# Shaping a nanobody's interface with a Fic-like domain protein

The target is the filamentation induced by cAMP protein Fic-like C-terminal domain-containing protein from Eubacteriales.

Target sequence: MVAGDQAPPQAPPAAESEEEQQRIRKILEFCITPKSRQEIQAFIEIKDAKHFRLRILNPLIKGGLLKLTIPDKPTSPNQRYFS

Starting nanobody, numbered sequentially along its chain: EVQLVESGGGLVQAGGSLRLSCAASGFTVSRNNMGWYRQAPGKQRVVVASIIRGGFTYYPDSVKGRFTISRDNAKNTVYLQMNSLKPEDTAVYYCAKIGDDFDGERDHWGQGTQVTVSS

Folding the sequences together gives this model.
């Protein structure tokens, strides 16, 4: 079974907040088509850019749930993210 | 102090199964992003499974459907169930606490456990 946000055969951890799960699910659904960092941040309405990057975006990328359209240039201004 | 101790590696025949364990101390696995990585001889270390907060998991295509990451929060332990093993799965397997930085300075690694799959 595909384990991403569309096929979760694993039980979600009971300790995670419902809000955090919903936010991650919304991001993964939004990014079915590639989106910029700014588009994702605006979509989930997180004002603090550092908090968004460190607590939300980077874990999804480092965990493999979001992929880069330009993987060879991680800091590219044209970078987009997709699930 | 953050510590990760892998166990469960060994020699197994192709088509077999193996379960790796990662006992964590110094932090709570349920509140952190965790992963299993492997490094084959002469190759770079690559992710084979991850579980992030919210319970979302990721597997690369090379292991999808064969490998399963899970955790037991009461034991503060992460597992990697490996089924239908192939010789190309031969590698040192590392458990990791995945930090929030891209350059990896906040990542923590175990010492690794050898998995050898014979044909």
């Amino acid at each position: 079974m595909v384990a991403g946000d569309q096929a979760p055969p694993q039980a979600p951890p009971a300790a995670e907040s419902e809000e955090e799960q919903q936010r991650i699910r919304k991001i993964l659904e939004f990014c079915i088509t590639p989106k910029s960092r700014q588009e994702i941040q605006a979509f989930i309405e997180i004002k603090d850019a550092k908090h968004f990057r460190l607590r939300i975006l980077n874990p999804l990328i480092k965990g493999g749930l979001l992929k880069l359209t330009i993987p060879d240039k991680p800091t590219s201004p044209n970078q987009r993210y997709f699930s | 102090e953050v510590q990760l101790v892998e166990s469960g590696g060994g020699l197994v025949q192709a088509g077999g199964s193996l379960r790796l364990s990662c006992a964590a101390s110094g932090f709570t696995v349920s509140r952190n992003n965790m992963g299993w990585y492997r490094q084959a001889p002469g190759k770079q270390r690559v992710v084979v499974a991850s579980i992030i907060r919210g319970g979302f998991t990721y597997y690369p295509d090379s292991v999808k459907g064969r490998f399963t990451i899970s955790r037991d929060n009461a034991k503060n332990t992460v597992y990697l169930q490996m089924n239908s093993l192939k010789p190309e799965d031969t590698a040192v397997y590392y458990c990791a606490k995945i930090g929030d930085d891209f350059d990896g300075e906040r990542d923590h690694w175990g010492q690794g456990t050898q998995v050898t799959v014979s044909s």

Every structure and effect described here comes from a computed prediction of the interface, not from a measurement.

## The binder's loops around target Arg55 and Lys62

The first candidate puts serine in place of the binder's Arg53, in CDR2. The arginine forms a salt bridge with target Glu20 and a hydrogen bond to the backbone of target Arg55, whose positive charge lies close to its own. Set against the starting design, the candidate is indistinguishable in predicted binding, so the start remains the current lead. Serine hydrogen-bonds to Glu20, and relief from charge repulsion may offset the lost salt bridge.

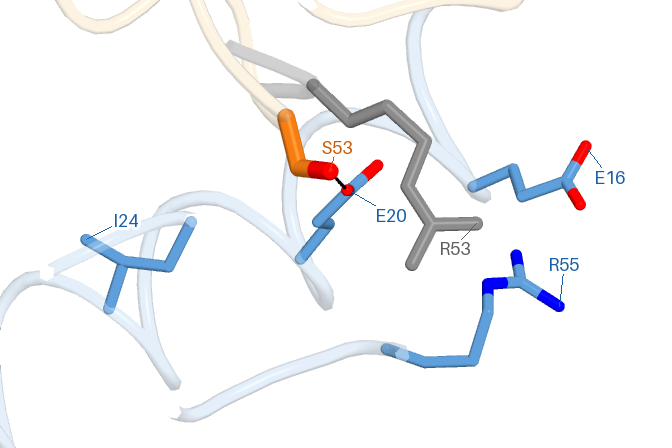
Serine in place of Arg53, with the old side chain gray, the new one orange, and target Glu16, Glu20, Ile24 and Arg55 blue. Throughout, dashed lines are the polar contacts of just the one model drawn; only those that persist from model to model count as bonds in the text.

Next comes histidine in place of Asp100, a CDR3 residue that rests on target Leu54 and bonds through its backbone to target Asn58. According to the model, this swap increases binding, and it is carried forward. Histidine lies against target Arg55, and the binder shifts so that its framework Tyr37 hydrogen-bonds to the backbone of target Lys62. The gain may owe as much to this repositioning as to the ring itself.

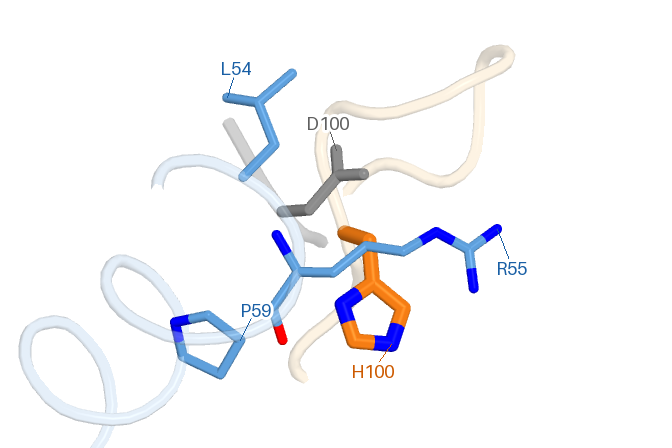
Histidine in place of Asp100, with target Leu54, Arg55 and Pro59.

Valine in place of Ile98 shortens a CDR3 side chain that nestles against target Pro59 and Lys62. If this swap goes ahead, the current lead is predicted to be by far the better binder, so isoleucine stays. The candidate has no reliably modelled pose to explain the loss, though isoleucine's extra carbon may be needed to fill the space.

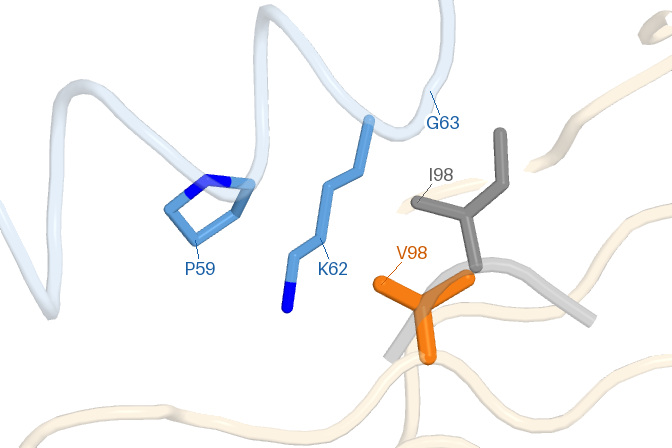
Valine in place of Ile98, with target Pro59, Lys62 and Gly63.

Another candidate has tyrosine in place of Thr57, which grazes target Leu65 from CDR2, and glutamate in place of His100, which leans on target Arg55. The pair is expected to improve binding, and both swaps join the current lead. The pose moves, yet Tyr57 still only grazes Leu65 and Glu100 hardly reaches Arg55. An acid near that arginine could help, but the contacts do not explain the gain or single out either swap.

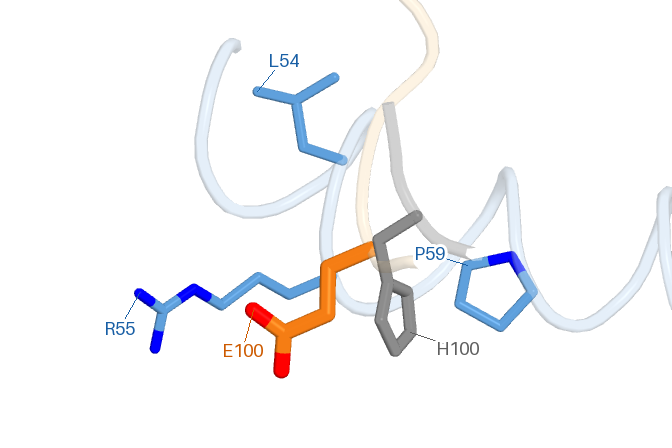
Glutamate in place of His100, with target Leu54, Arg55 and Pro59.

Three swaps arrive together: threonine in place of Ser50, asparagine in place of Arg53 and leucine in place of Ile98. On the target, the serine bonds to the Gly63 backbone, the arginine pairs with Glu20, and the isoleucine touches Pro59 and Lys62. The predicted outcome is a large loss, and the current lead stands.

Thr50 keeps serine's contacts, Asn53 trades the salt bridge for contact with target Ile24, and Leu98 finds no steady partner. The hydrogen bonds from binder Tyr37 and Gly54 also disappear. Given the valine result, side-chain shape at position 98 is a plausible contributor.

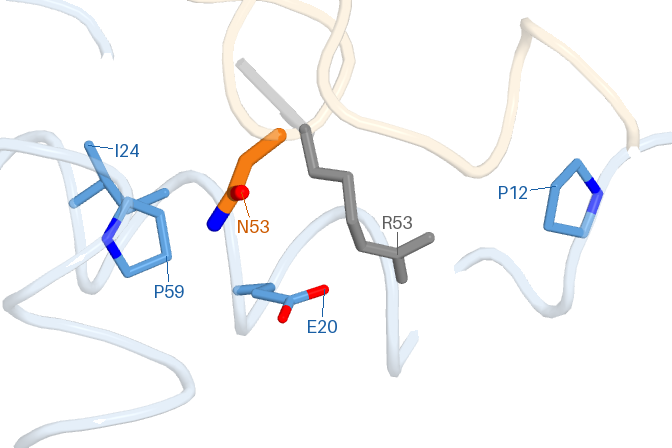
Asparagine in place of Arg53, with target Pro12, Glu20, Ile24 and Pro59.

## The middle of CDR3 along the target helix

This candidate carries leucine in place of both Gly54 and Phe102. The glycine's backbone bonds to target Gln21 from CDR2, while the phenylalanine brushes target Leu54 from CDR3. The candidate is predicted to bind worse and is set aside. Leu54 of the binder makes no lasting contact, and its Leu102 settles against target Asn58, Ile61 and Lys62. Either the missing hydrogen bond or the relocated loop could be responsible.

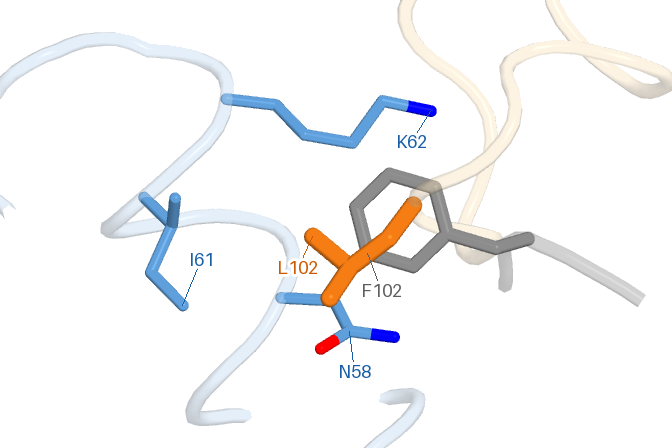
Leucine in place of Phe102, with target Asn58, Ile61 and Lys62.

Leucine in place of Phe102 now appears alone, again replacing a light touch on target Leu54. Compared with the current lead, its predicted binding is far inferior, and it is dropped. Leu102 again meets target Asn58, Ile61 and Lys62 in a shifted pose. It touches more of the target than phenylalanine does, but may do so by drawing CDR3 into a less favorable arrangement.

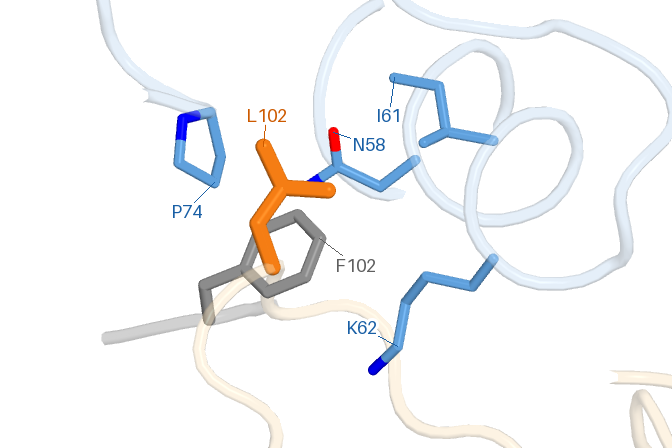
Leucine in place of Phe102, with the old binder laid onto the new pose beside target Asn58, Ile61, Lys62 and Pro74.

Three CDR3 neighbors change at once, with aspartate in place of Glu100, glycine in place of Asp101 and isoleucine in place of Phe102. Between them, the old residues only skim target Leu54, Arg55, Asn58 and Lys62. The model indicates increased binding, and this candidate becomes the current lead.

Asp100 makes a backbone hydrogen bond to target Arg55, Ile102 rests against the same arginine, and Gly101 has only faint contacts. Glycine permits backbone angles that other residues resist, so it may let its neighbors turn toward Arg55, although no swap here is isolated.

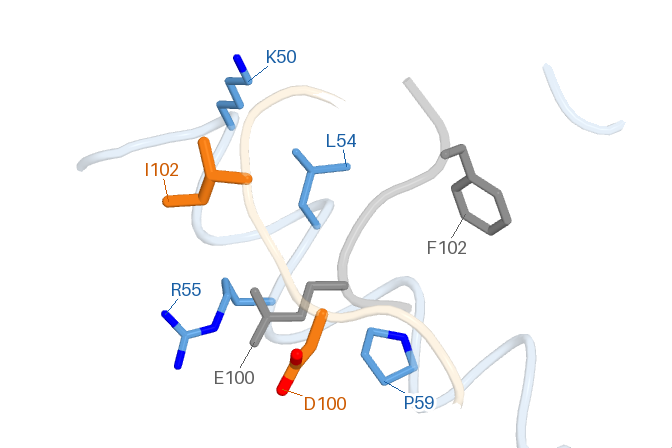
Isoleucine in place of Phe102 and aspartate in place of Glu100, with the old binder laid onto the new pose beside target Lys50, Leu54, Arg55 and Pro59.

Valine in place of Ile102 trims the side chain resting on target Arg55. With this swap, the current lead is predicted to be matched, and it stays unchanged. Valine only just reaches Arg55, which suggests that close packing there is dispensable. Branching next to the backbone, shared by valine and isoleucine but not leucine, may matter more.

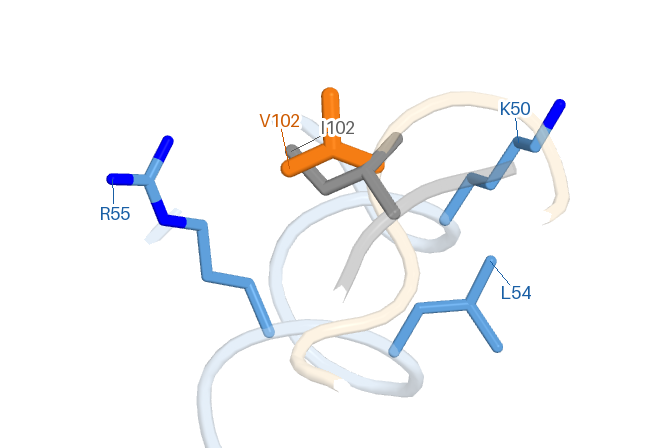
Valine in place of Ile102, with target Lys50, Leu54 and Arg55.

## The CDR2 turn at target Glu20 and Gln21

The next candidate has serine in place of Arg53, alanine in place of Gly54 and aspartate in place of Gly101. On the target, these residues respectively pair with Glu20, bond to Gln21, and skim Leu54 and Arg55. The swaps are expected to weaken binding and are not kept.

Ser53 takes over the backbone bond to Gln21, which Ala54 scarcely touches. Asp101 contacts target Leu54, hydrogen-bonds to target Asn58 and forms a salt bridge with target Lys62. These additions may not repay the loss of the Glu20 salt bridge and of glycine's flexibility.

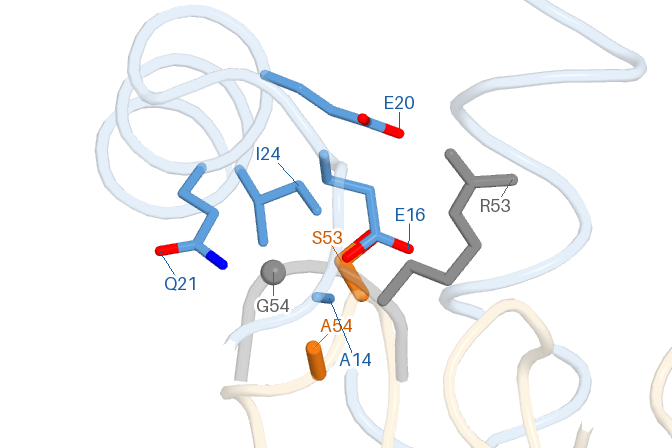
Serine in place of Arg53 and alanine in place of Gly54, with the old binder laid onto the new pose beside target Glu16, Glu20, Gln21 and Ile24.

Lysine in place of Arg53 and arginine in place of Gly54 again alter the partners of target Glu20 and Gln21. The computed outcome is no real change in binding, so the current lead holds. Lys53 preserves the salt bridge, picks up the bond to Gln21, and reaches target Ile24 and the backbone of target Arg55. Binder Arg54 makes only glancing contacts, so lysine seems to cover the roles of both old residues.

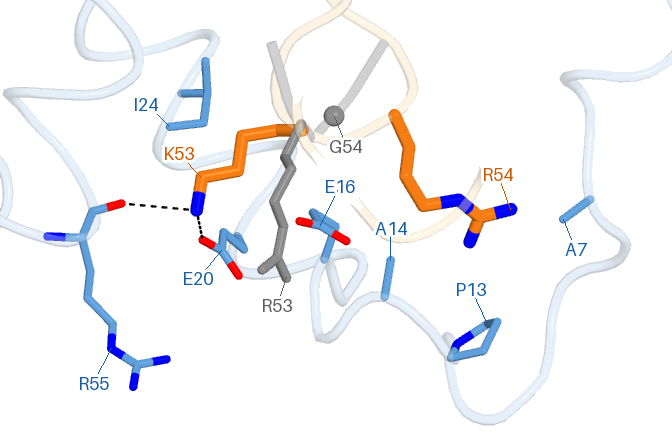
Lysine in place of Arg53 and arginine in place of Gly54, with target residues including Glu16, Glu20, Ile24 and Arg55.

Asparagine in place of Gly54 is paired with glutamine in place of Asp100. Both old residues bond through their backbones, to target Gln21 and Arg55 respectively. This candidate is predicted to bind far worse and is discarded. The model cannot place it with confidence, so no contacts explain the result. Losing a negative charge near Arg55 or disturbing the CDR2 turn could contribute.

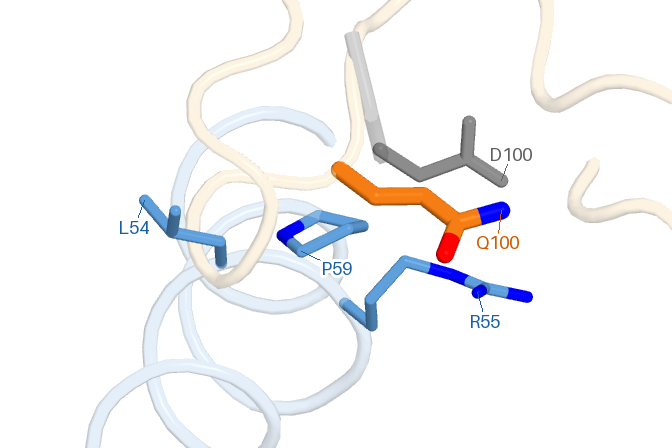
Glutamine in place of Asp100, with the candidate laid onto the earlier design's pose beside target Leu54, Arg55 and Pro59.

Serine in place of Arg53 and aspartate in place of Gly101 return, now with leucine in place of Ile102. The arginine pairs with target Glu20, the glycine skims target Leu54 and Arg55, and the isoleucine rests on that same Arg55. Set against the current lead, the candidate is inferior in modelled binding and goes no further.

Ser53 meets target Glu16 and Gln21, and Asp101 forms a salt bridge with target Lys62, against which binder Asp107 no longer packs. Leu102 once more lies on target Asn58, Ile61 and Lys62, consistent with leucine steering CDR3 into a poorer position.

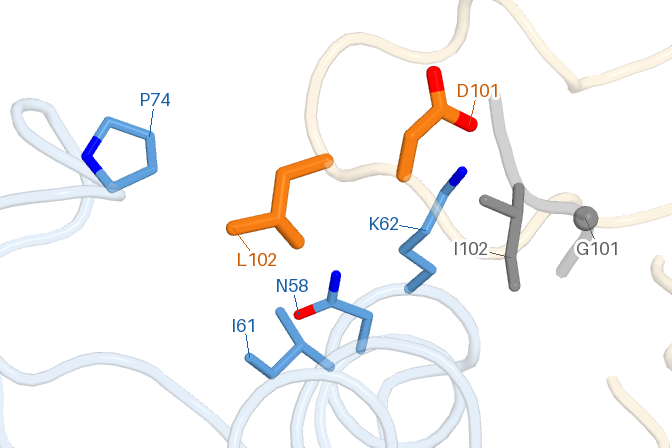
Leucine in place of Ile102 and aspartate in place of Gly101, with the old binder laid onto the new pose beside target Asn58, Ile61, Lys62 and Pro74.

Another combination puts valine in place of Ile52 and alanine in place of both Gly54 and Gly99. On the target, the isoleucine touches Leu65, the first glycine bonds to Gln21, and the second grazes Leu54 and Pro59. According to the model, binding is essentially unaffected, and the current lead is retained. Val52 contacts both Pro59 and Leu65, the alanines make only light contact, and binder Arg53 assumes the bond to Gln21. These one-carbon changes appear small enough for the interface to absorb.

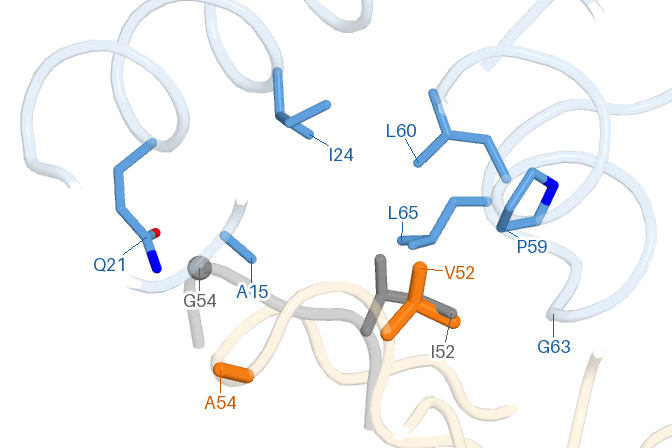
Valine in place of Ile52 and alanine in place of Gly54, with target residues including Gln21, Pro59, Leu60 and Leu65.

Asparagine in place of Arg53 and arginine in place of Asp100 change the residues that engage target Glu20 and Arg55. If both swaps go ahead, the current lead is expected to be much the better binder, so neither is adopted. Asn53 bonds to the backbone of target Pro59, Arg100 lies against target Lys62, and binder Gly54 lets go of target Gln21. Charge is a likely factor, since the pair removes a salt bridge and brings a positive side chain to an already positive surface.

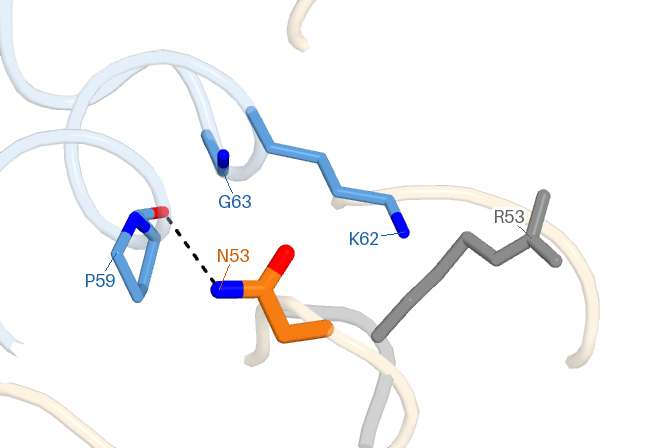
Asparagine in place of Arg53, with the old binder laid onto the new pose beside target Pro59, Lys62 and Gly63.

## Target Lys50 and the hydrophobic patch under CDR2

Alanine in place of Gly101 comes with glycine in place of Asp103. The old glycine skims target Leu54 and Arg55, while the aspartate, also in CDR3, forms a salt bridge with target Lys50. The swaps are expected to weaken binding and are left out. Ala101 settles on Leu54, but Gly103 has no stable contact. The lost salt bridge is a likely cause, though altered loop flexibility could share the blame.

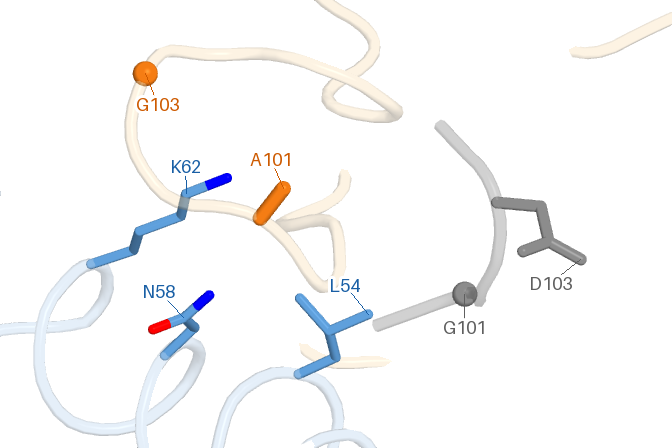
Alanine in place of Gly101 and glycine in place of Asp103, with the old binder laid onto the new pose beside target Leu54, Asn58 and Lys62.

The next candidate has leucine in place of Ser50, asparagine in place of Phe56 and glutamate in place of Asp103. On the target, the serine bonds to Gly63, the CDR2 phenylalanine covers Gln21, Ile24, Arg25 and Leu28, and the aspartate pairs with Lys50. The predicted outcome is a large loss, leaving the current lead in place.

No dependable pose emerges, so any explanation rests on chemistry. Leucine cannot supply serine's hydroxyl, and asparagine lacks a broad nonpolar face. Both seem likelier causes than glutamate, which keeps its predecessor's charge.

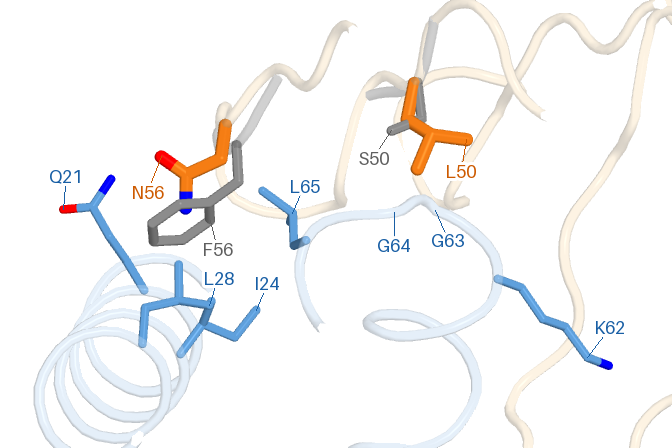
Asparagine in place of Phe56 and leucine in place of Ser50, with the candidate laid onto the earlier design's pose beside target residues including Gln21, Ile24, Leu28 and Gly63.

Leucine in place of Ile52 is combined with phenylalanine in place of Gly99 and isoleucine in place of Asp103. On the target, the old residues respectively touch Leu65, graze Leu54 and Pro59, and pair with Lys50. This candidate is predicted to bind far worse and is not carried forward.

Leu52 contacts target Leu60 and Leu65, Phe99 meets target Leu54, and Ile103 touches Lys50 without a charge to offer it. Binder Ile102 also leaves target Arg55. The bulky ring may displace CDR3, compounding the loss of the salt bridge.

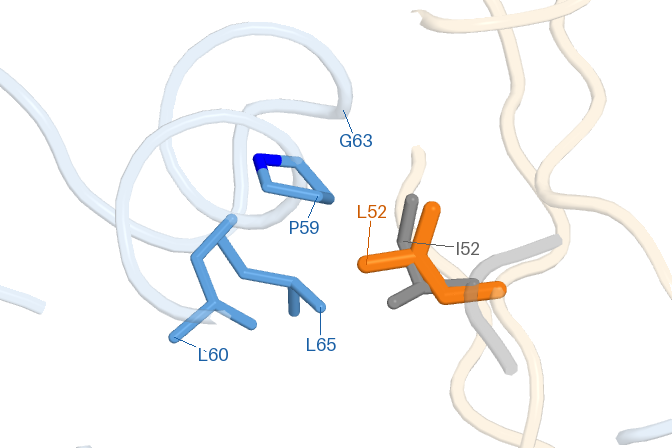
Leucine in place of Ile52, with the old binder laid onto the new pose beside target Pro59, Leu60, Gly63 and Leu65.

## The whole interface

The best design of the series is the candidate that brings in Asp100, Gly101 and Ile102: EVQLVESGGGLVQAGGSLRLSCAASGFTVSRNNMGWYRQAPGKQRVVVASIIRGGFYYYPDSVKGRFTISRDNAKNTVYLQMNSLKPEDTAVYYCAKIGDGIDGERDHWGQGTQVTVSS

It differs from the start by tyrosine in place of Thr57, glycine in place of Asp101 and isoleucine in place of Phe102, since position 100 returns to aspartate. Its predicted binding is far better than the start's, and its modelled interface is moderately confident.

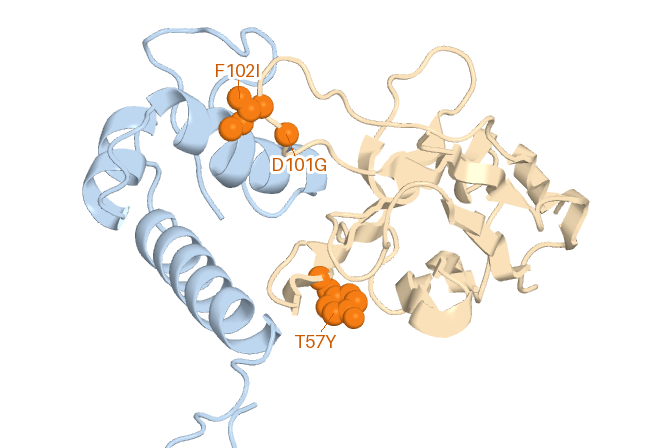
The final complex, with the target pale blue, the binder pale orange and the side chains that differ from the start as orange spheres.

In CDR2, the predictions favor a nonpolar surface with polar anchors. Binder Phe56 covers the target helix around Ile24 and Leu28, while binder Ile52 and Tyr58 rest on target Leu65. Binder Ser50 and framework Tyr37 offer hydroxyls to the target backbone at Gly63 and Lys62. Arginine or lysine at position 53 pairs with target Glu20, although serine is tolerated in the starting design.

In CDR3, they favor isoleucine at 98, glycine at 101 and isoleucine or valine at 102. Acidic residues complement the target's positive face, with binder Asp100 near target Arg55, and binder Asp103 and Asp107 paired with target Lys50 and Lys62.

The clearest swaps to avoid are valine at 98 and leucine at 102, each predicted to be very costly alone. Evidence from combined swaps also argues, less firmly, against bulk at 50 or 99, asparagine at 53 or 56, glutamine or arginine at 100, aspartate at 101 and an uncharged residue at 103.